Interviewer: The target is a bacterial integrase: MYHKYYDDVLILLKTGLRISELCGLTIMDVDFIHEVVVIDHQLLKSKEQGYYIETPKTKSGTRQVPLSKETIQAFQRMMKKRPKAEPFVIDGRGNFLFVNQKGKPKVAIDYNMLFVRMVKKYNKYHRDNPLPHITPHTLRHTFCTRLASKNMNPKDLQYIMGHSNISITMNWYAHASIDTAKSEVQRLIA

The starting minibinder is: EPLTPEEMRSLARLADAEERALLALLAWLLGDDGDPDNPALRREAERRLREFRREFRAFIELLRRR

This is the structural model for those sequences.
């Protein structure tokens, strides 16, 4: 019924996480009792290092993001469907939630390629009205804009987004002004 | 110049419609490995895109009144 990436993207849209934060989530990071997800590391991959974990250097990079009922259900589906595979441990962390069929963690490039394929498939059949370029940053921006447009307190938005500088949050929050409106129009038609 | 309450409500509807359209597109276009084109999912995605574009036009029209 759902595509294998559907819950990955749903969680990304509903939490506004950075893609590398999503990729690093383990079973232990989801608190079903308090209905939050704990964000205190990122999973990255490079040619030189392979997989590696980065932890934030400031408090603003460590946070708890509240989970909606829909998001909790998505995490529950993912935990139920995790493949039986050899444990994959990176820098002392294991039981990653966002893994391929071989049990290896997915990384940013996998999601970027996912969106490229989606847009290409749509645009092949809708040449007169194509979709713009879509990335994980697009989704995070959409989440932030949605919260700001519903008048979320700027300090709360800064915390949830994990912005270390209040001016970054105020720039995003200021998008609830006429300049925000113009930028949204330009983003949507670019 | 801050957005008026009406403009803020329109922007909120636009952002919500964008989210729904993105999810519907993912359901349709990124189906299971080997997944055939599903007409129900295609119709839902196209419906959500029409709603998103409608909210987009409504928001632009509010901005033109300035």
């Amino acid at each position: 019924m759902y595509h294998k990436y559907y819950d990955d993207v749903l969680i990304l849209l509903k939490t506004g996480l950075r893609i590398s934060e999503l990729c690093g989530l383990t079973i232990m990071d989801v608190d079903f009792i308090h209905e939050v997800v704990v964000i205190d590391h990122q999973l990255l991959k490079s040619k030189e290092q392979g997989y590696y974990i980065e932890t934030p250097k400031t408090k603003s990079g460590t946070r708890q993001v509240p989970l909606s009922k829909e998001t909790i259900q998505a995490f529950q589906r993912m935990m139920k469907k995790r493949p039986k595979a050899e444990p994959f441990v990176i820098d002392g962390r294991g039981n990653f939630l966002f893994v391929n069929q071989k049990g290896k963690p997915k990384v940013a490039i996998d999601y970027n390629m996912l969106f490229v394929r989606m847009v290409k498939k749509y645009n092949k059949y809708h040449r007169d009205n194509p979709l713009p370029h879509i990335t994980p940053h697009t989704l995070r921006h959409t989440f932030c804009t949605r919260l700001a447009s519903k008048n979320m307190n700027p300090k709360d938005l800064q915390y949830i987004m994990g912005h270390s500088n209040i001016s970054i949050t105020m720039n995003w929050y200021a998008h609830a002004s006429i300049d925000t409106a113009k930028s949204e129009v330009q983003r949507l038609i670019a | 110049e801050p957005l008026t309450p009406e403009e803020m409500r329109s922007l909120a509807r636009l952002a919500d419609a964008e989210e729904r359209a993105l999810l519907a597109l993912l359901a349709w276009l990124l189906g299971d490995d080997g997944d055939p084109d599903n007409p129900a999912l295609r119709r839902e995605a196209e419906r959500r895109l029409r709603e998103f574009r409608r909210e987009f036009r409504a928001f632009i029209e509010l901005l033109r009144r300035r």

Designer: All structures and binding outcomes here are predictions, with no measurements behind them.

Interviewer: Should the binder mutant with Ala15Met and Leu29Val bind worse than its parent, the starting design?

Designer: No, it should bind about the same, so the parent stays. On the binder's first helix, Met15 adds target Thr145 to its contact with Arg146. Val29 trades target Tyr122 for Arg117 and loses a backbone hydrogen bond to Lys121. These changes may offset each other.

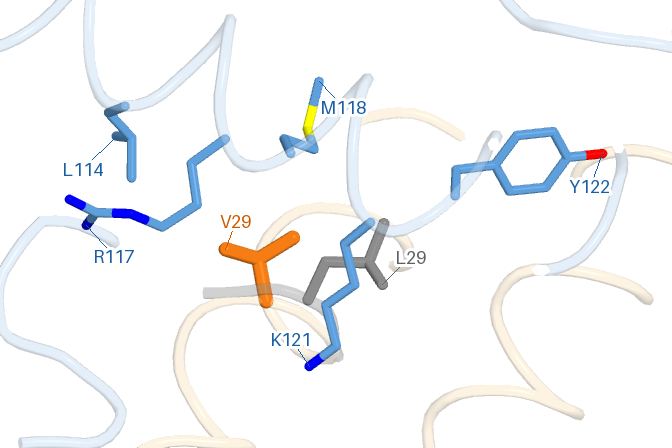
Leu29Val near target Arg117, Met118, Lys121 and Tyr122, with the old side chain gray, the new one orange and target residues blue. Each close-up shows one of several predicted models, with close polar atoms joined by dashes; the description keeps to bonds found in a majority of the models.

Interviewer: Any binding penalty from Ala15Val with Phe52Leu?

Designer: None predicted, and no bonus, so neither is kept. Val15 also reaches target Thr145, while Leu52, on the second helix, loses the ring's contact with target Leu188.

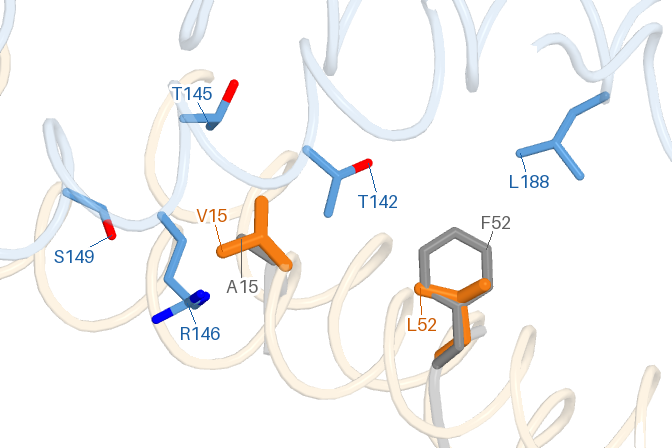
Ala15Val and Phe52Leu with target Thr145, Arg146 and Leu188.

Interviewer: Is Leu22Asp with Leu30His favourable or unfavourable?

Designer: Unfavourable in the prediction. The parent's Leu22 rests against target Leu13, and its Leu30 against target His3, Leu114 and Met118. The mutant cannot be placed reliably, but polar groups probably suit these largely oily surfaces poorly.

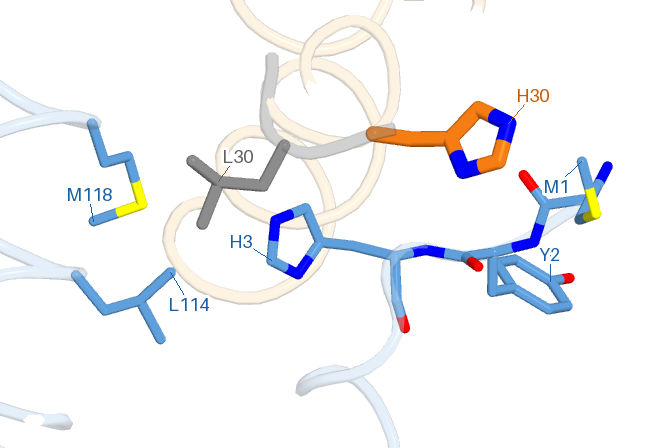
Leu30His with target His3, Leu114 and Met118.

Interviewer: Before I order Leu26Arg with Phe59Asp, does the pair hurt binding?

Designer: Yes, predicted binding suffers badly. In the parent, Leu26 touches target Val9 and Phe59 touches target Ala181. Burying charges beside these nonpolar residues may be costly, though there is no trustworthy pose and neither edit can be blamed alone.

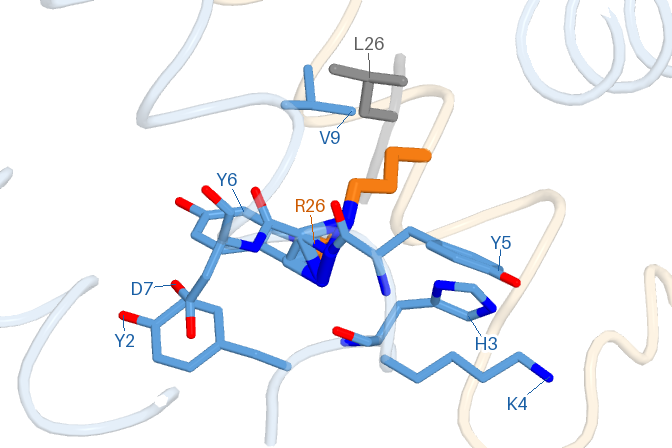
Leu26Arg with target Tyr5, Tyr6 and Val9.

Interviewer: Gain, loss or no change from Leu25Tyr with Leu49Tyr?

Designer: A predicted loss. Both binder leucines meet target Tyr122, one from each helix, and Leu25 also contacts target Leu131. The mutant's placement is uncertain, but two larger rings may crowd this patch.

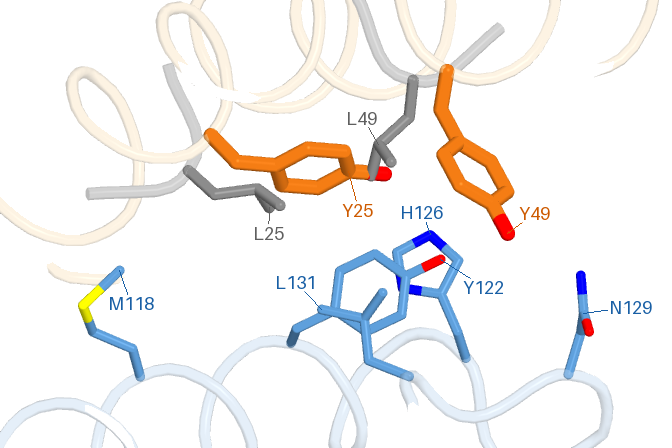
Leu25Tyr and Leu49Tyr with target Tyr122 and Leu131.

Interviewer: Can I order Ala12Ser without worrying about losing binding?

Designer: Yes, binding is expected to improve. Ala12, on the first helix, only grazes target Ser149, whereas serine hydrogen-bonds to target Lys150. Its hydroxyl probably helps by supplying a polar partner with little added bulk. This mutant becomes the parent.

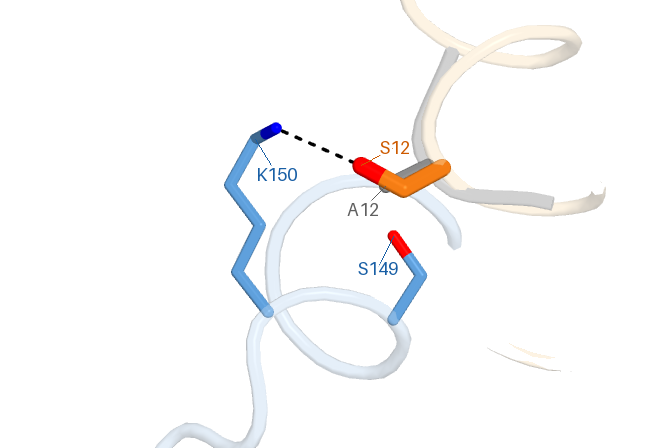
Ala12Ser with target Ser149 and Lys150.

Interviewer: Should Glu19Met bind worse than this parent?

Designer: No, it is predicted to bind similarly, so Glu19 stays. Methionine gives up salt bridges to target Lys14 and Arg146 but lies against Leu13, Thr142 and Arg146. Nonpolar packing may compensate for the lost charge pairing.

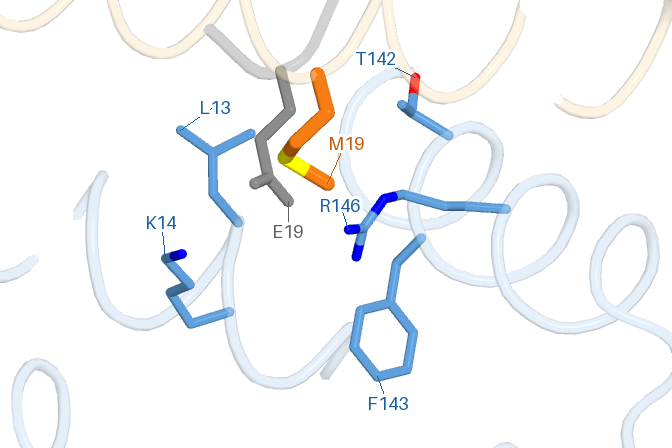
Glu19Met with target Leu13, Lys14, Thr142 and Arg146.

Interviewer: Any penalty from Leu29Arg with Leu30Phe?

Designer: Yes, a computed penalty. Arg29 still touches target Met118 and Lys121, putting positive charge near a lysine. Phe30 gains target Tyr5 but loses Met118 and a backbone hydrogen bond with His3. Either edit could be responsible.

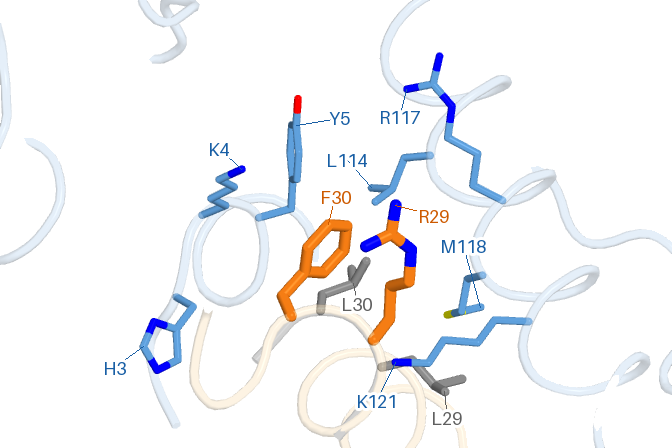
Leu29Arg and Leu30Phe with target His3, Tyr5, Met118 and Lys121.

Interviewer: Is Asn38Gln with Phe52Tyr favourable or unfavourable?

Designer: Favourable, as modelled, and both join the parent. Neither new second-helix residue holds a steady target contact here, and position 52 loses target Leu188. Binder Asp33 gains a salt bridge to target Lys121, but hydrogen bonds disappear elsewhere, so the contacts don't clearly explain the gain.

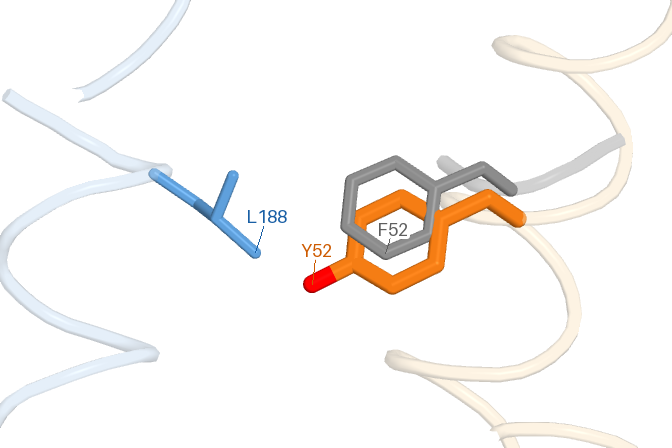
Phe52Tyr with target Leu188.

Interviewer: Before Leu25Gly goes on the order sheet, does it hurt?

Designer: Yes, predicted binding suffers. Leucine fits against target Tyr122 and Leu131, while glycine merely brushes Met118. The loss probably reflects missing hydrophobic packing, and glycine's flexibility may also loosen the helix.

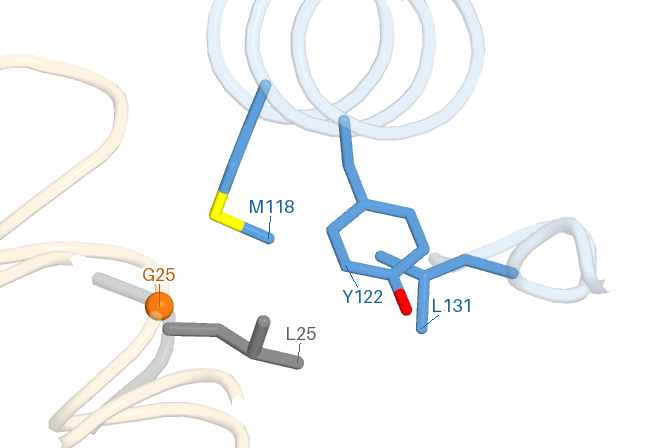
Leu25Gly with target Met118, Tyr122 and Leu131.

Interviewer: Gain, loss or no change from Phe56Ile with Ile60Tyr?

Designer: Essentially no predicted change, so the parent stands. Ile56 swaps target Leu188 for Ala181, and Tyr60 adds target Lys182. This stretch of the second helix seems to tolerate redistributed bulk.

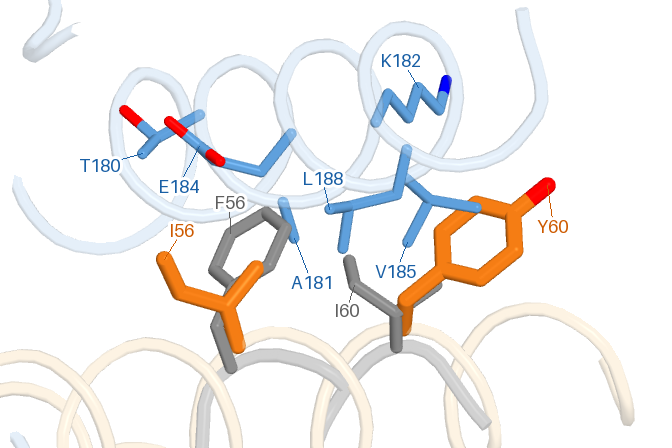
Phe56Ile and Ile60Tyr with target Ala181, Lys182, Val185 and Leu188.

Interviewer: Can I order Leu26Ala with Leu29Ala without losing binding?

Designer: Yes, predicted binding improves greatly, making this the parent. Ala26 keeps target Val9 but loses Tyr6. Ala29 keeps target Met118 and Lys121 but loses Tyr122 and the hydrogen bond to Lys121. Elsewhere, binder Leu3, Leu14 and Glu18 gain packing against target Ala176, Val185 and Arg187, respectively. Smaller side chains may let the whole helix settle better, though the two edits' shares cannot be separated.

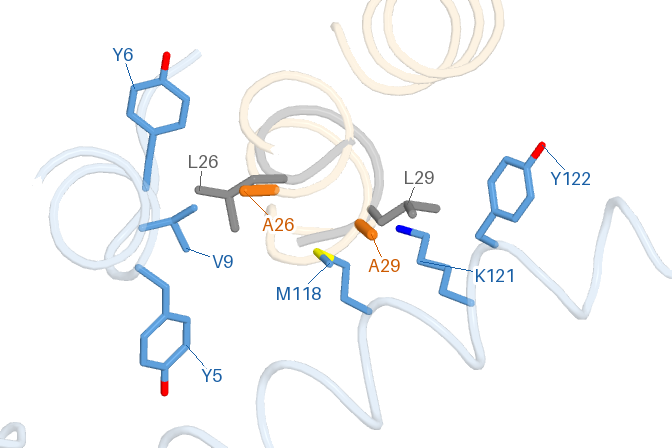
Leu26Ala and Leu29Ala with target Tyr6, Val9, Met118 and Lys121.

Interviewer: Should Glu18Leu with Ala40Glu bind worse than that?

Designer: No, the prediction is about level, and neither is kept. Leu18 loses a hydrogen bond to target Thr142 and a salt bridge to Arg187, perhaps compensating by lying against Thr142, Leu188 and Ile189. Binder position 40 makes no lasting target contact either way.

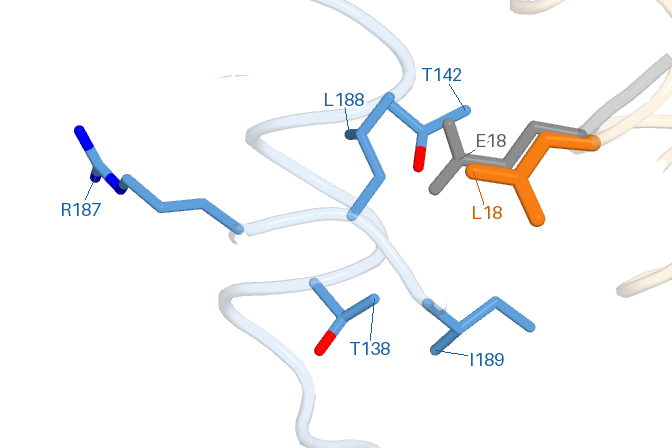
Glu18Leu with target Thr142, Arg187, Leu188 and Ile189.

Interviewer: Any penalty from Pro2Trp with Leu11Tyr?

Designer: None computed, nor any bonus, so the parent stays. Trp2, in the opening loop, rests on target Met170 and Tyr173, and Tyr11 hydrogen-bonds to the backbone of target Trp172. Contacts lost at binder Leu3, Leu23 and Phe59 may cancel those additions.

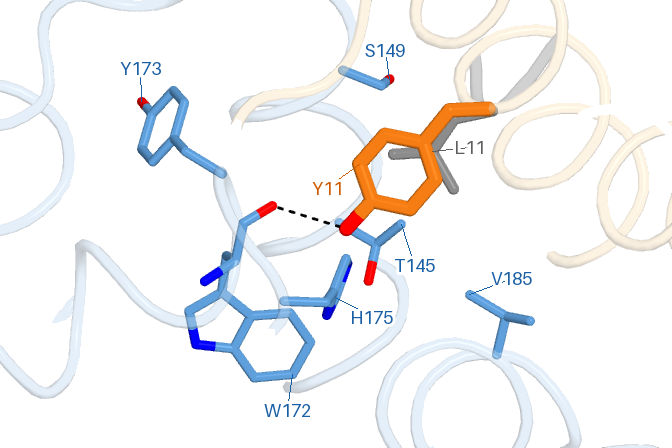
Leu11Tyr with target Thr145, Ser149, Trp172 and Val185.

Interviewer: Is Asp16Lys with Asp37Glu favourable or unfavourable?

Designer: Neither; it looks neutral in the prediction and is not kept. Position 16 loses its salt bridge to target Lys150, and position 37 its faint contact with target Met1. That bridge seems dispensable, perhaps because water competes for exposed charges.

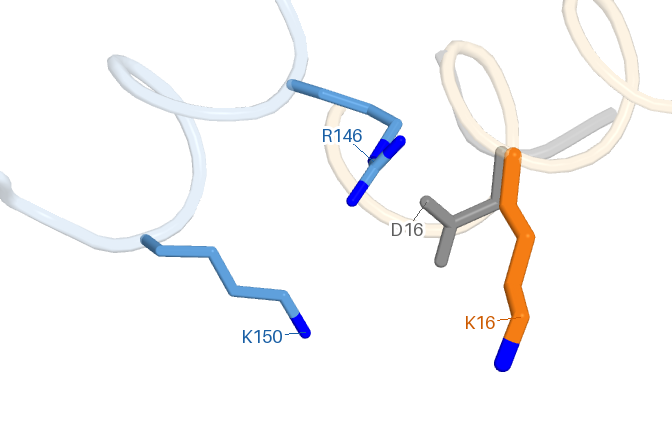
Asp16Lys with target Arg146 and Lys150.

Interviewer: Before I order Glu19Lys, does it hurt binding?

Designer: No, it is modelled as essentially neutral, and Glu19 stays. Lysine replaces the salt bridges to target Lys14 and Arg146 with neighbouring like charges, yet still lies against Leu13 and Arg146. As with methionine, this suggests packing matters more than charge here.

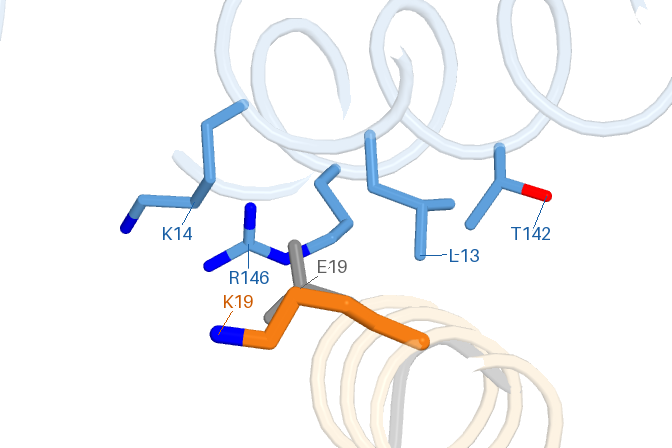
Glu19Lys with target Leu13, Lys14 and Arg146.

Interviewer: Which design comes out best overall?

Designer: The one carrying Ala12Ser, Leu26Ala, Leu29Ala, Asn38Gln and Phe52Tyr, predicted to bind far better than the start: EPLTPEEMRSLSRLADAEERALLALAAWALGDDGDPDQPALRREAERRLREYRREFRAFIELLRRR

Its interface is modelled with confidence. In this complex, binder Gln38 hydrogen-bonds to target Lys121, and binder Tyr52 to the backbone of target Val185, Arg187 and Leu188.

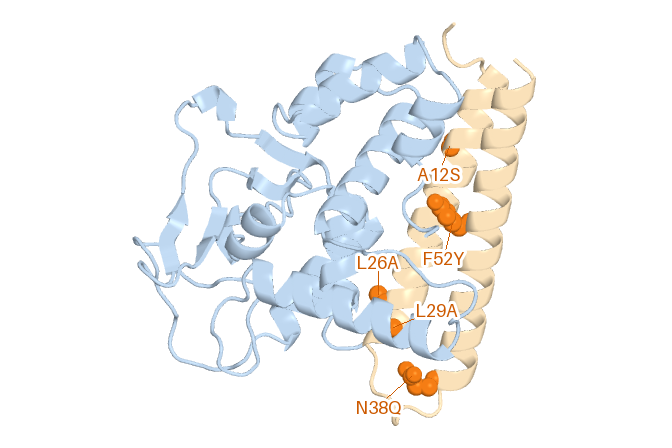
The final complex, target pale blue and binder pale orange, with side chains that differ from the start as orange spheres.

Interviewer: What does this target want from a binder?

Designer: The predictions favour a hydrophobic face on the first helix. Binder Leu22 and Leu23 cover target Leu13, binder Leu25 meets target Tyr122 and Leu131, and binder Leu30 meets target Leu114 and Met118. The second helix supports them with Leu49, Tyr52, Phe56 and Phe59.

They also favour small residues at binder positions 26 and 29 together, a small hydrogen-bonding residue at 12, and Gln38 paired with Tyr52. The salt bridges from 16, 18 and 19 each appear replaceable.

They disfavour glycine at 25 and these pairs: tyrosines at 25 and 49, Asp22 with His30, Arg26 with Asp59, and Arg29 with Phe30. Across the oily centre, the fit of a side chain seems to matter more than its sheer size.